# Antibody Fv variants against a cysteine-rich CPCC domain-containing protein

The target was a cysteine-rich CPCC domain-containing protein from Bacteroidota: MSNKNNKKHACPCCGYYTLNDNVGHTFQLCLVCYWEDDGIQFGDPSYEGGANRVSLIQAKENFKSFGASEREFLQYVRRPLKEEN

The starting Fv, with its heavy (H:) and light (L:) chains each numbered sequentially, was: VH: EVQLQESGPSLVKPSQTLSLTCSVTGDSIRDSSWSWIRKFPGNKLEYMGYIRVPETRVYHPSLKSRISITRDTSKNQYYLQLNSVTTEDTATYYCARNWLQYWGQGTSVTVSS VL: DIVLTQSPATLSVTPGDSVSLSCRASQSRILSGHWYQQKSHESPRLLIKYLTTLESGIPSRFSGSGSGTDFTLSINSVETEDFGMYFCQQHPNRLTTFGGGTKLEIK

Predicted structure:
């Protein structure tokens, strides 16, 4: 049952298991919602203007509303893979 | 392991456009934001800017009128274009993945007549 | 513009000495920062991220401390391989800047 990456982690914005390492300091971009994992915005979800223009709080609301962390990413996001649920 | 390699001319004449390519292996460029940095003679670093998607490009204010960073996900490459160069653009140019854990080897560019 | 002032500009030491390099931001809104080493003819290498977190593969003699507006890189017992340039960087708020550098050289 061994995979190359034994464990995926949930994106703090969309909740899908798209990140390869411990969330908060990974610098990874979630391909389902296009949130970039910024340790400052992870620790302070109201912080705007880190790696992401919008705060984590706003990005979560955006994903729920229209399916991406920001509207400009709508054409680049993808549906989660089966293993990412 | 992510690896980045810069390529392009080592000599550019004043007023021309400097064009550099960063080739990325070990990661898909759609998976991160990608930046260009340069080091001037005298060991000063300048963060030039980055691209995440075509709509999300952030540039150093002093370069905004002359710089363009673009990408081609099918080739797994991203590019720097710097217009209207002068001798003050002489530097070593680096491509890097944002948070700057992974850097290319750097390419030296001289702007001279 | 945010200016990062590194001090000292040059630090001359004997291997085995312990040293501290300083980085100070011009604005109080800076929340975090990072440290890089660059040896001659090499690309910069990330040492410390988020003020205090040692990057994987970096020797434990390196450590970071302080705040986003005033932070320090410490090297406990400098080794000959440590000589070179050290740069601080502010954590990105869409755009980042580097300090002017500190040269660590053999006395």
């Amino acid at each position: 049952m061994s995979n190359k990456n034994n464990k995926k982690h949930a994106c703090p914005c969309c909740g899908y298991y798209t990140l390869n390492d411990n969330v908060g300091h990974t610098f990874q971009l979630c391909l389902v919602c296009y949130w970039e994992d910024d340790g400052i915005q992870f620790g302070d979800p109201s912080y705007e203007g880190g790696a992401n223009r919008v705060s984590l709080i706003q990005a979560k609301e955006n994903f729920k509303s229209f399916g991406a962390s920001e509207r400009e990413f709508l054409q680049y996001v993808r549906r989660p893979l089966k293993e990412e649920n | 392991e992510v690896q980045l390699q810069e390529s392009g001319p080592s000599l550019v004449k004043p007023s021309q456009t400097l064009s550099l390519t960063c080739s990325v292996t070990g990661d898909s460029i759609r998976d991160s934001s990608w930046s260009w940095i340069r080091k001037f003679p005298g060991n000063k670093l300048e963060y030039m800017g980055y691209i995440r998607v075509p709509e999300t490009r952030v540039y150093h204010p002093s370069l905004k009128s002359r710089i363009s960073i673009t990408r081609d996900t099918s080739k797994n490459q991203y590019y720097l274009q710097l217009n209207s160069v002068t001798t003050e653009d002489t530097a070593t140019y680096y491509c890097a993945r944002n948070w700057l854990q992974y850097w290319g080897q750097g390419t030296s560019v001289t702007v001279s007549s | 513009d945010i200016v990062l002032t590194q001090s000292p500009a040059t630090l001359s030491v004997t291997p085995g000495d312990s040293v501290s390099l300083s980085c100070r931001a011009s604005q109080s809104r800076i929340l975090s920062g990072h440290w890089y080493q660059q040896k001659s003819h090499e690309s910069p290498r990330l040492l410390i991220k988020y003020l205090t977190t040692l990057e994987s593969g970096i020797p434990s003699r390196f450590s970071g401390s302080g705040s986003g507006t005033d932070f320090t890189l410490s090297i406990n017992s400098v080794e000959t391989e440590d000589f070179g340039m050290y740069f601080c960087q502010q954590h990105p708020n869409r755009l980042t800047t580097f300090g002017g550098g500190t040269k660590l050289e053999i006395k």

All structures and effects on binding described here came from calculation rather than experiment.

## H:P54L and L:Y50K

Combining H:P54L with L:Y50K greatly reduced predicted binding relative to the starting design, which remained the reference. In CDR-H2, H:Pro54 had rested against the target's helical Tyr76. In CDR-L2, L:Tyr50 had packed against target His25, Phe27 and Gly39 and hydrogen-bonded to the Gly39 backbone. Lysine lacks the broad ring that made this packing possible, but the candidate could not be placed reliably, and either edit may have been responsible.

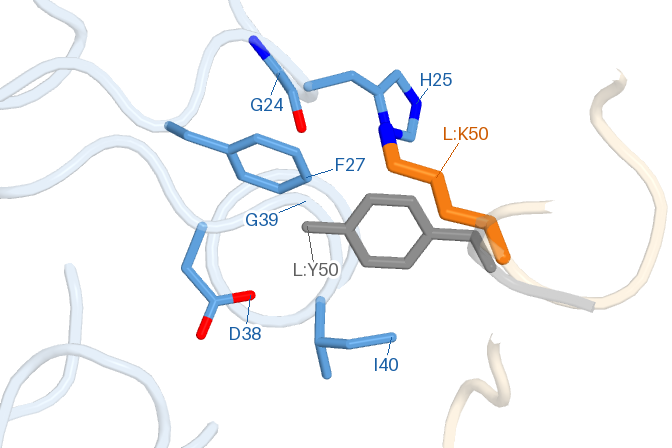
L:Y50K overlaid on the reference pose near target His25, Phe27 and Gly39, with the old side chain gray, the new one orange and target residues blue. In every panel, a dashed line is a polar contact in that particular model; the text goes by what most predictions agree on, which may be fewer bonds.

## H:S32T and L:Y50N

With H:S32T and L:Y50N, predicted binding was sharply reduced. H:Ser32, in CDR-H1, had only grazed target Leu29, and no dependable pose showed how threonine would fit. Asparagine can form hydrogen bonds but is much shorter than tyrosine, so it probably could not replace L:Tyr50 against His25 and Phe27.

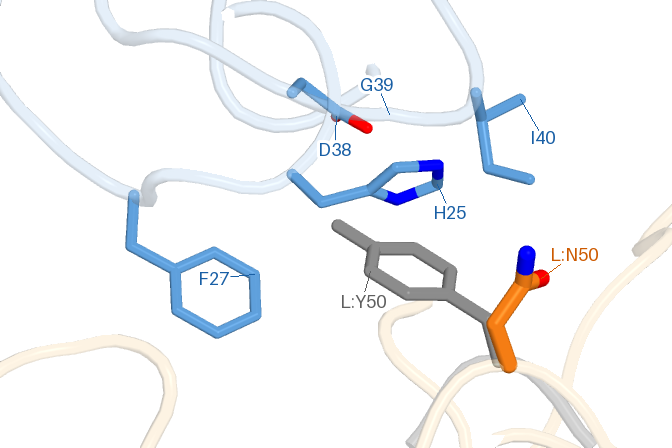
L:Y50N overlaid on the reference pose, with target His25, Phe27 and Gly39.

## H:R30L, H:Y50F, H:P54R and L:Y50F

The set H:R30L, H:Y50F, H:P54R and L:Y50F also left predicted binding much reduced, with the pose unresolved. H:Arg30 had made only slight contact with target Leu29 and Tyr34, as had H:Tyr50 with Ala51. Phenylalanine at L:50 kept the ring but removed the hydroxyl available to the Gly39 backbone. That loss may have mattered, although the proline against Tyr76 was replaced at the same time.

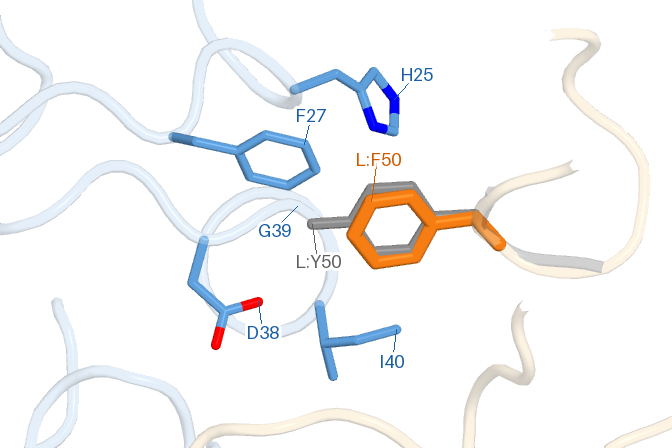
L:Y50F superimposed on the reference pose beside target His25, Phe27 and Gly39.

## H:R52Y and L:L31M

A large reduction in predicted binding followed H:R52Y and L:L31M. H:Arg52, in CDR-H2, had formed a salt bridge with Glu36 on a target strand, hydrogen-bonded to the Ala51 backbone and packed against Phe73. L:Leu31, in CDR-L1, had lain against Ile40. No reliable pose emerged, but losing the positive charge seemed a likelier cause than exchanging two hydrophobic side chains.

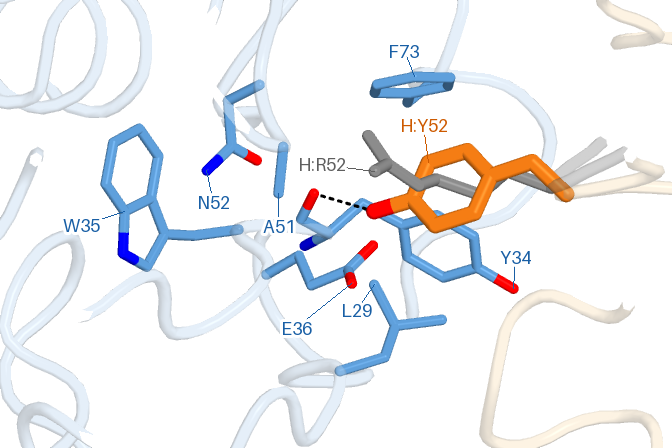
H:R52Y among target Glu36, Ala51 and Phe73.

## H:S33D and H:V53P

Together, H:S33D and H:V53P reduced predicted binding. H:Ser33 had hydrogen-bonded to target Glu36, whereas the aspartate found no lasting partner, plausibly because the two carboxylates repelled each other. H:Val53 had packed against Phe73 and Tyr76, but the proline met target Leu31 and made a backbone hydrogen bond to Tyr34. In this shifted pose, H:Arg52 lost Ala51 and Phe73, and H:Glu55 lost its hydrogen bond to Tyr76.

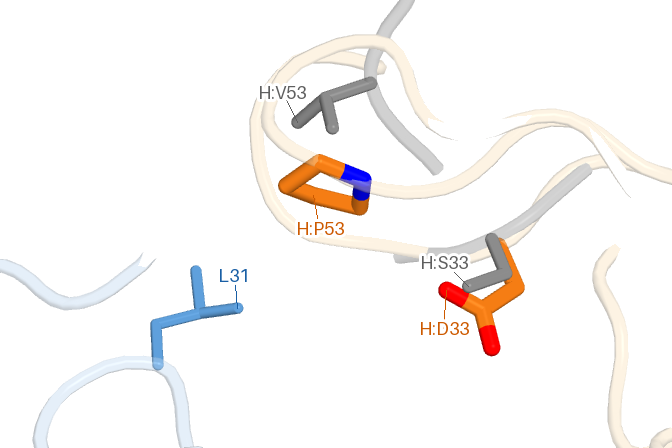
H:V53P and H:S33D near target Leu31, with the reference laid onto the candidate's pose.

## H:P54M and L:K49E

Predicted binding was strongly reduced by H:P54M with L:K49E, and the candidate had no well-defined pose. Methionine removed the rigid ring that lay against Tyr76 and may have loosened CDR-H2. Alternatively, reversing the charge of framework residue L:Lys49, which lightly touched His25 and Phe27, may have been unfavorable near a site containing several acidic residues.

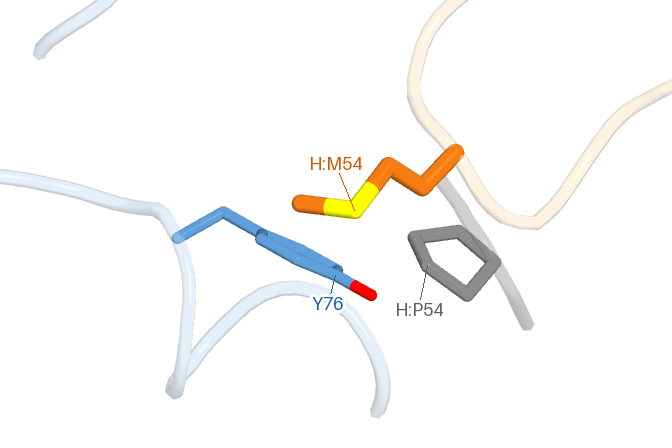
H:P54M beside target Tyr76.

## H:P54V, H:T56F, H:N98T and L:K49Y

The candidate carrying H:P54V, H:T56F, H:N98T and L:K49Y showed greatly reduced predicted binding and could not be positioned with confidence. H:Thr56 had hydrogen-bonded to target Glu72, while H:Asn98, in CDR-H3, had brushed Phe27 and Glu36. Leucine, arginine, methionine and valine at H:54 had now all accompanied large losses. This suggested that the proline shaped its loop, although it was never changed alone.

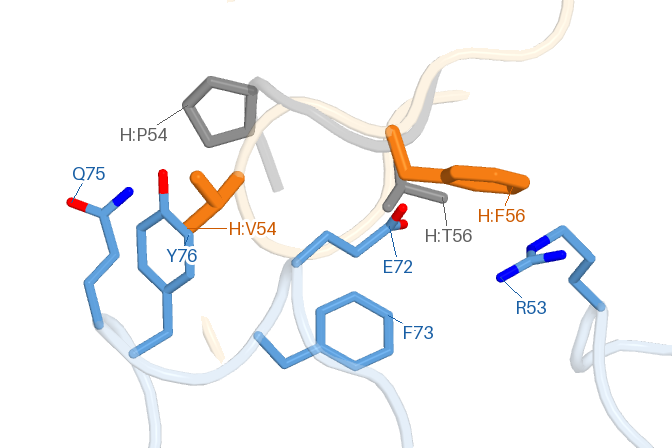
H:T56F and H:P54V overlaid on the reference pose, with target Glu72, Phe73 and Tyr76.

## H:S32T and H:R52Y

Pairing H:S32T with H:R52Y markedly reduced predicted binding, again without a credible pose. Both edits had appeared in earlier candidates with large losses, so neither was isolated. The arginine's salt bridge to Glu36 was nevertheless a more substantial interaction to lose than the serine's slight contact with Leu29.

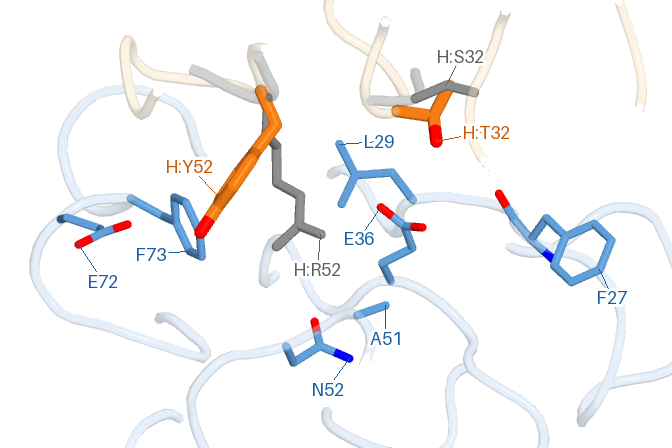
H:R52Y and H:S32T superimposed on the reference pose near target Leu29, Glu36, Ala51 and Phe73.

## H:S32A and H:W99R

H:S32A and H:W99R improved predicted binding, and this candidate became the reference. Alanine grazed Leu29 much as serine had. In CDR-H3, H:Trp99 had packed against Phe27 and Ala51 and hydrogen-bonded to Glu36. Arginine kept the packing while replacing that hydrogen bond with a salt bridge. A long side chain with a positive tip appeared to suit this partly hydrophobic, partly acidic patch, though the alanine may also have contributed.

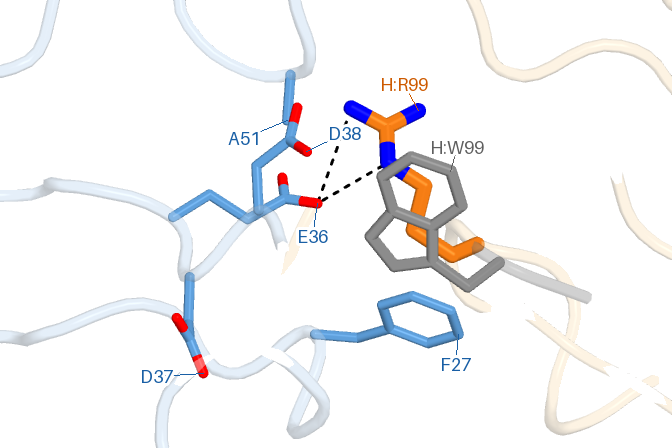
H:W99R with target Phe27, Glu36 and Ala51.

## H:A32R, H:T56P, L:S32A and L:P92L

Against the new reference, H:A32R, H:T56P, L:S32A and L:P92L reduced predicted binding severely. H:Arg32 reached a salt bridge with target Asp21, and H:Pro56 packed against Phe73 in place of the hydrogen bond to Glu72. L:Ala32 gave up the serine's packing on Ile40 and scarcely met Tyr47, while L:Leu92, in CDR-L3, pressed more closely on Gly49. The pose shifted, drawing H:Arg52 from Ala51 and Phe73 onto Leu29. The new contacts apparently did not compensate for the disturbance.

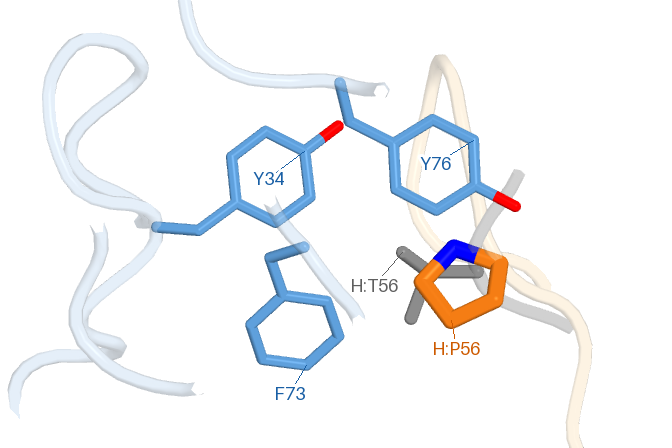
H:T56P near target Tyr34, Phe73 and Tyr76, with the reference laid onto the candidate's pose.

## H:D31S and L:S32Y

Predicted binding improved with H:D31S and L:S32Y, and both were carried forward. In CDR-H1, the aspartate's packing against target Leu31 gave way to a backbone-to-backbone hydrogen bond with Leu29. In CDR-L1, tyrosine kept the contact with Ile40 and also packed against and hydrogen-bonded to Asp38, taking over both residues from L:His91. Elsewhere, H:Arg52 gained Leu29 and H:Arg97 bonded to the Thr26 backbone. The tyrosine's reach and the removal of a negative charge could each have helped.

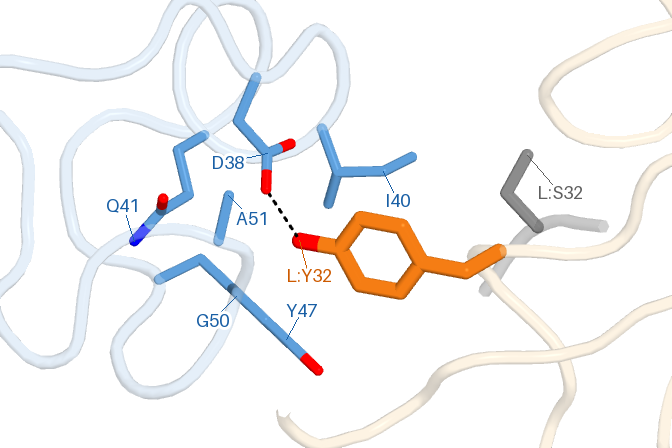
L:S32Y with target Asp38, Ile40 and Tyr47.

## H:S33M, H:R52N, H:E55I and H:R99I

Introducing H:S33M, H:R52N, H:E55I and H:R99I produced a large reduction in predicted binding. Both salt bridges to Glu36 disappeared: H:Asn52 offered only a neutral hydrogen bond, and H:Ile99 merely skimmed Thr26 and Phe27. H:Ile55 still packed against Tyr76 but lacked the glutamate's hydrogen bonds to it and to Gln75. H:Met33 gained packing on Phe27, yet the pose moved and H:Ser31 lost its bond to Leu29. Added hydrophobicity seemed a poor substitute for charge pairing.

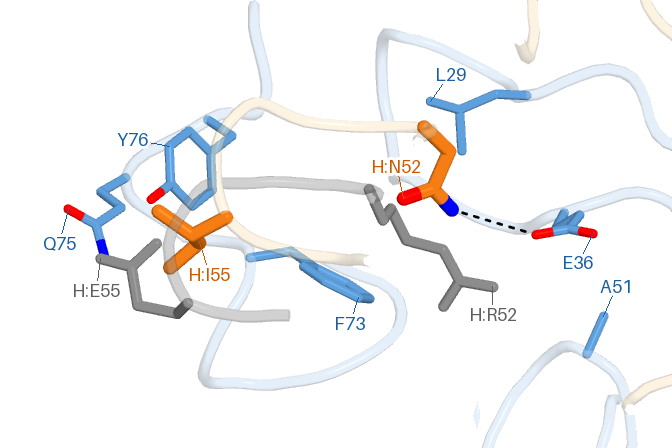
H:R52N and H:E55I with target Leu29, Glu36, Gln75 and Tyr76.

## H:D27S and H:R97Y

With H:D27S and H:R97Y, predicted binding was heavily reduced. Neither residue at H:27 made persistent contact with the target. H:Arg97, in CDR-H3, had hydrogen-bonded to the backbone of Thr26 and Phe27, whereas tyrosine did not engage the target. L:Leu31 also lost Ile40 and Tyr47, although L:His91 regained Asp38 and Ile40. Arginine's reach and multiple hydrogen-bond donors probably suited this stretch of backbone, but an indirect effect of H:D27S could not be excluded.

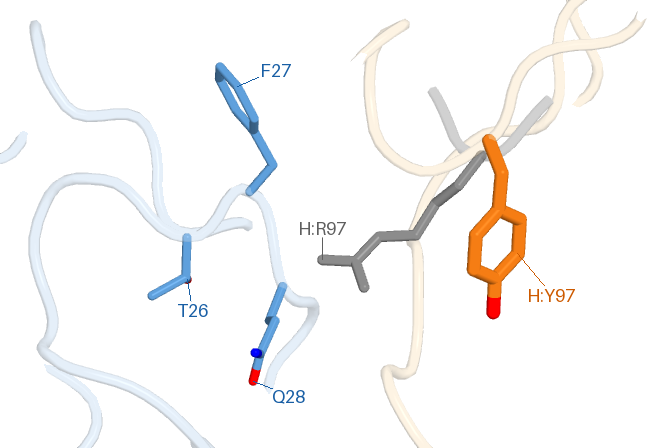
H:R97Y beside target Thr26, Phe27 and Gln28.

## H:V53N, H:T56N, L:T53I and L:R94D

The combination of H:V53N, H:T56N, L:T53I and L:R94D improved predicted binding and replaced the reference. H:Val53 had packed against Tyr34, Phe73 and Tyr76. Asparagine kept the packing on Tyr76 and hydrogen-bonded to both tyrosines, while H:Glu55 lost its own bond to Tyr76. H:Arg52 gained packing on Tyr34, and H:Arg99 on Glu36.

The other edits removed the hydrogen bond from H:56 to Glu72 and faint contacts from L:53 to His25 and from L:94 to Gly50. An amide bridging two tyrosines was thus the most evident explanation, though it was not tested alone.

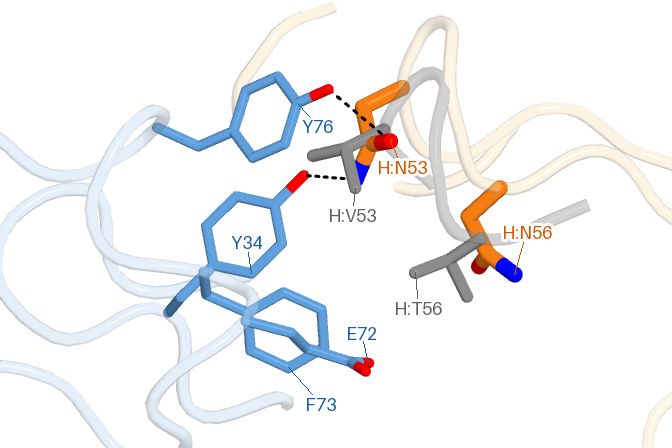
H:V53N and H:T56N with target Tyr34, Glu72, Phe73 and Tyr76.

## H:R99S and L:L31V

H:R99S with L:L31V greatly reduced predicted binding. Serine still touched Phe27 but lost Ala51 and the salt bridge to Glu36, and the shorter valine reached neither Ile40 nor Tyr47. L:Tyr32 also lost its hydrogen bond to Asp38. New hydrogen bonds from H:Ser33 to Glu36 and from L:His91 to Asp38 apparently could not offset shortening both side chains.

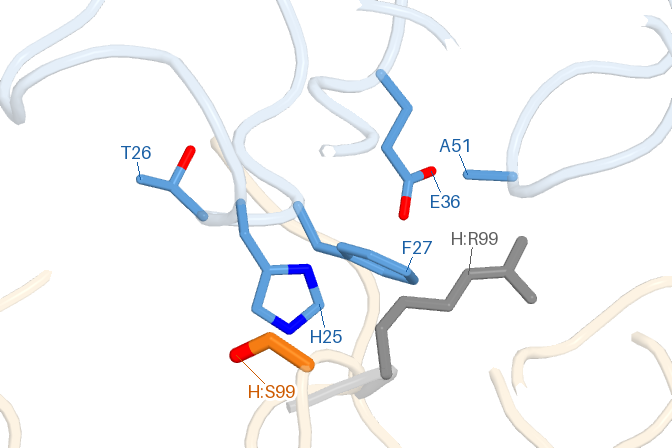
H:R99S near target Phe27, Glu36 and Ala51.

## The resulting design and the target's preferences

The best design carried H:D31S, H:S32A, H:V53N, H:T56N, H:W99R, L:S32Y, L:T53I and L:R94D. Its interface was modelled with confidence, and its predicted binding was greatly improved over the start.

Its sequence was: VH: EVQLQESGPSLVKPSQTLSLTCSVTGDSIRSASWSWIRKFPGNKLEYMGYIRNPENRVYHPSLKSRISITRDTSKNQYYLQLNSVTTEDTATYYCARNRLQYWGQGTSVTVSS VL: DIVLTQSPATLSVTPGDSVSLSCRASQSRILYGHWYQQKSHESPRLLIKYLTILESGIPSRFSGSGSGTDFTLSINSVETEDFGMYFCQQHPNDLTTFGGGTKLEIK

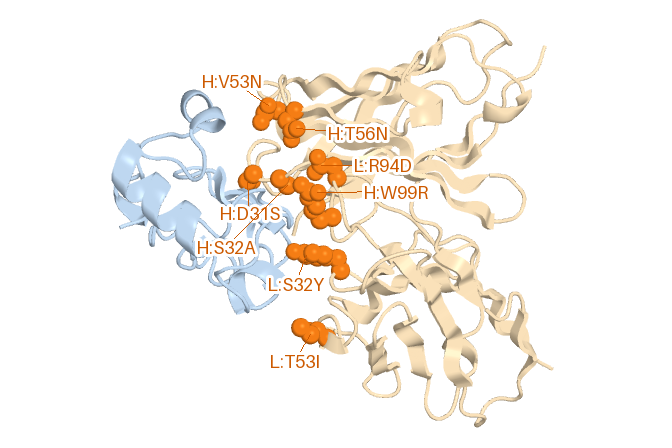
The final complex, with the target pale blue, the binder pale orange and side chains that differ from the start as orange spheres.

The predictions favored long, positively charged side chains at the center of the site. H:Arg99 paired with Glu36 while covering Phe27 and Ala51, and H:Arg97 bonded to the Thr26 backbone. H:Arg52 was also retained, although in the final model its main contacts were packing against Leu29 and Tyr34.

On the light chain, the models favored tyrosines that both packed and hydrogen-bonded, L:Tyr50 to the His25 and Gly39 backbone and L:Tyr32 to Asp38, with L:Leu31 covering Ile40 and Tyr47. In CDR-H2, they favored an amide at H:53 between Tyr34 and Tyr76, proline at H:54 and a polar H:55 facing Gln75. Small residues suited H:31 and H:32 beside Leu29, and the hydrogen bond to Glu72 appeared dispensable.

Because edits were always combined, these preferences remained inferences. The predictions weighed against replacing the three arginines, H:Pro54 or L:Tyr50, shortening L:Leu31, or placing an acidic side chain next to Glu36.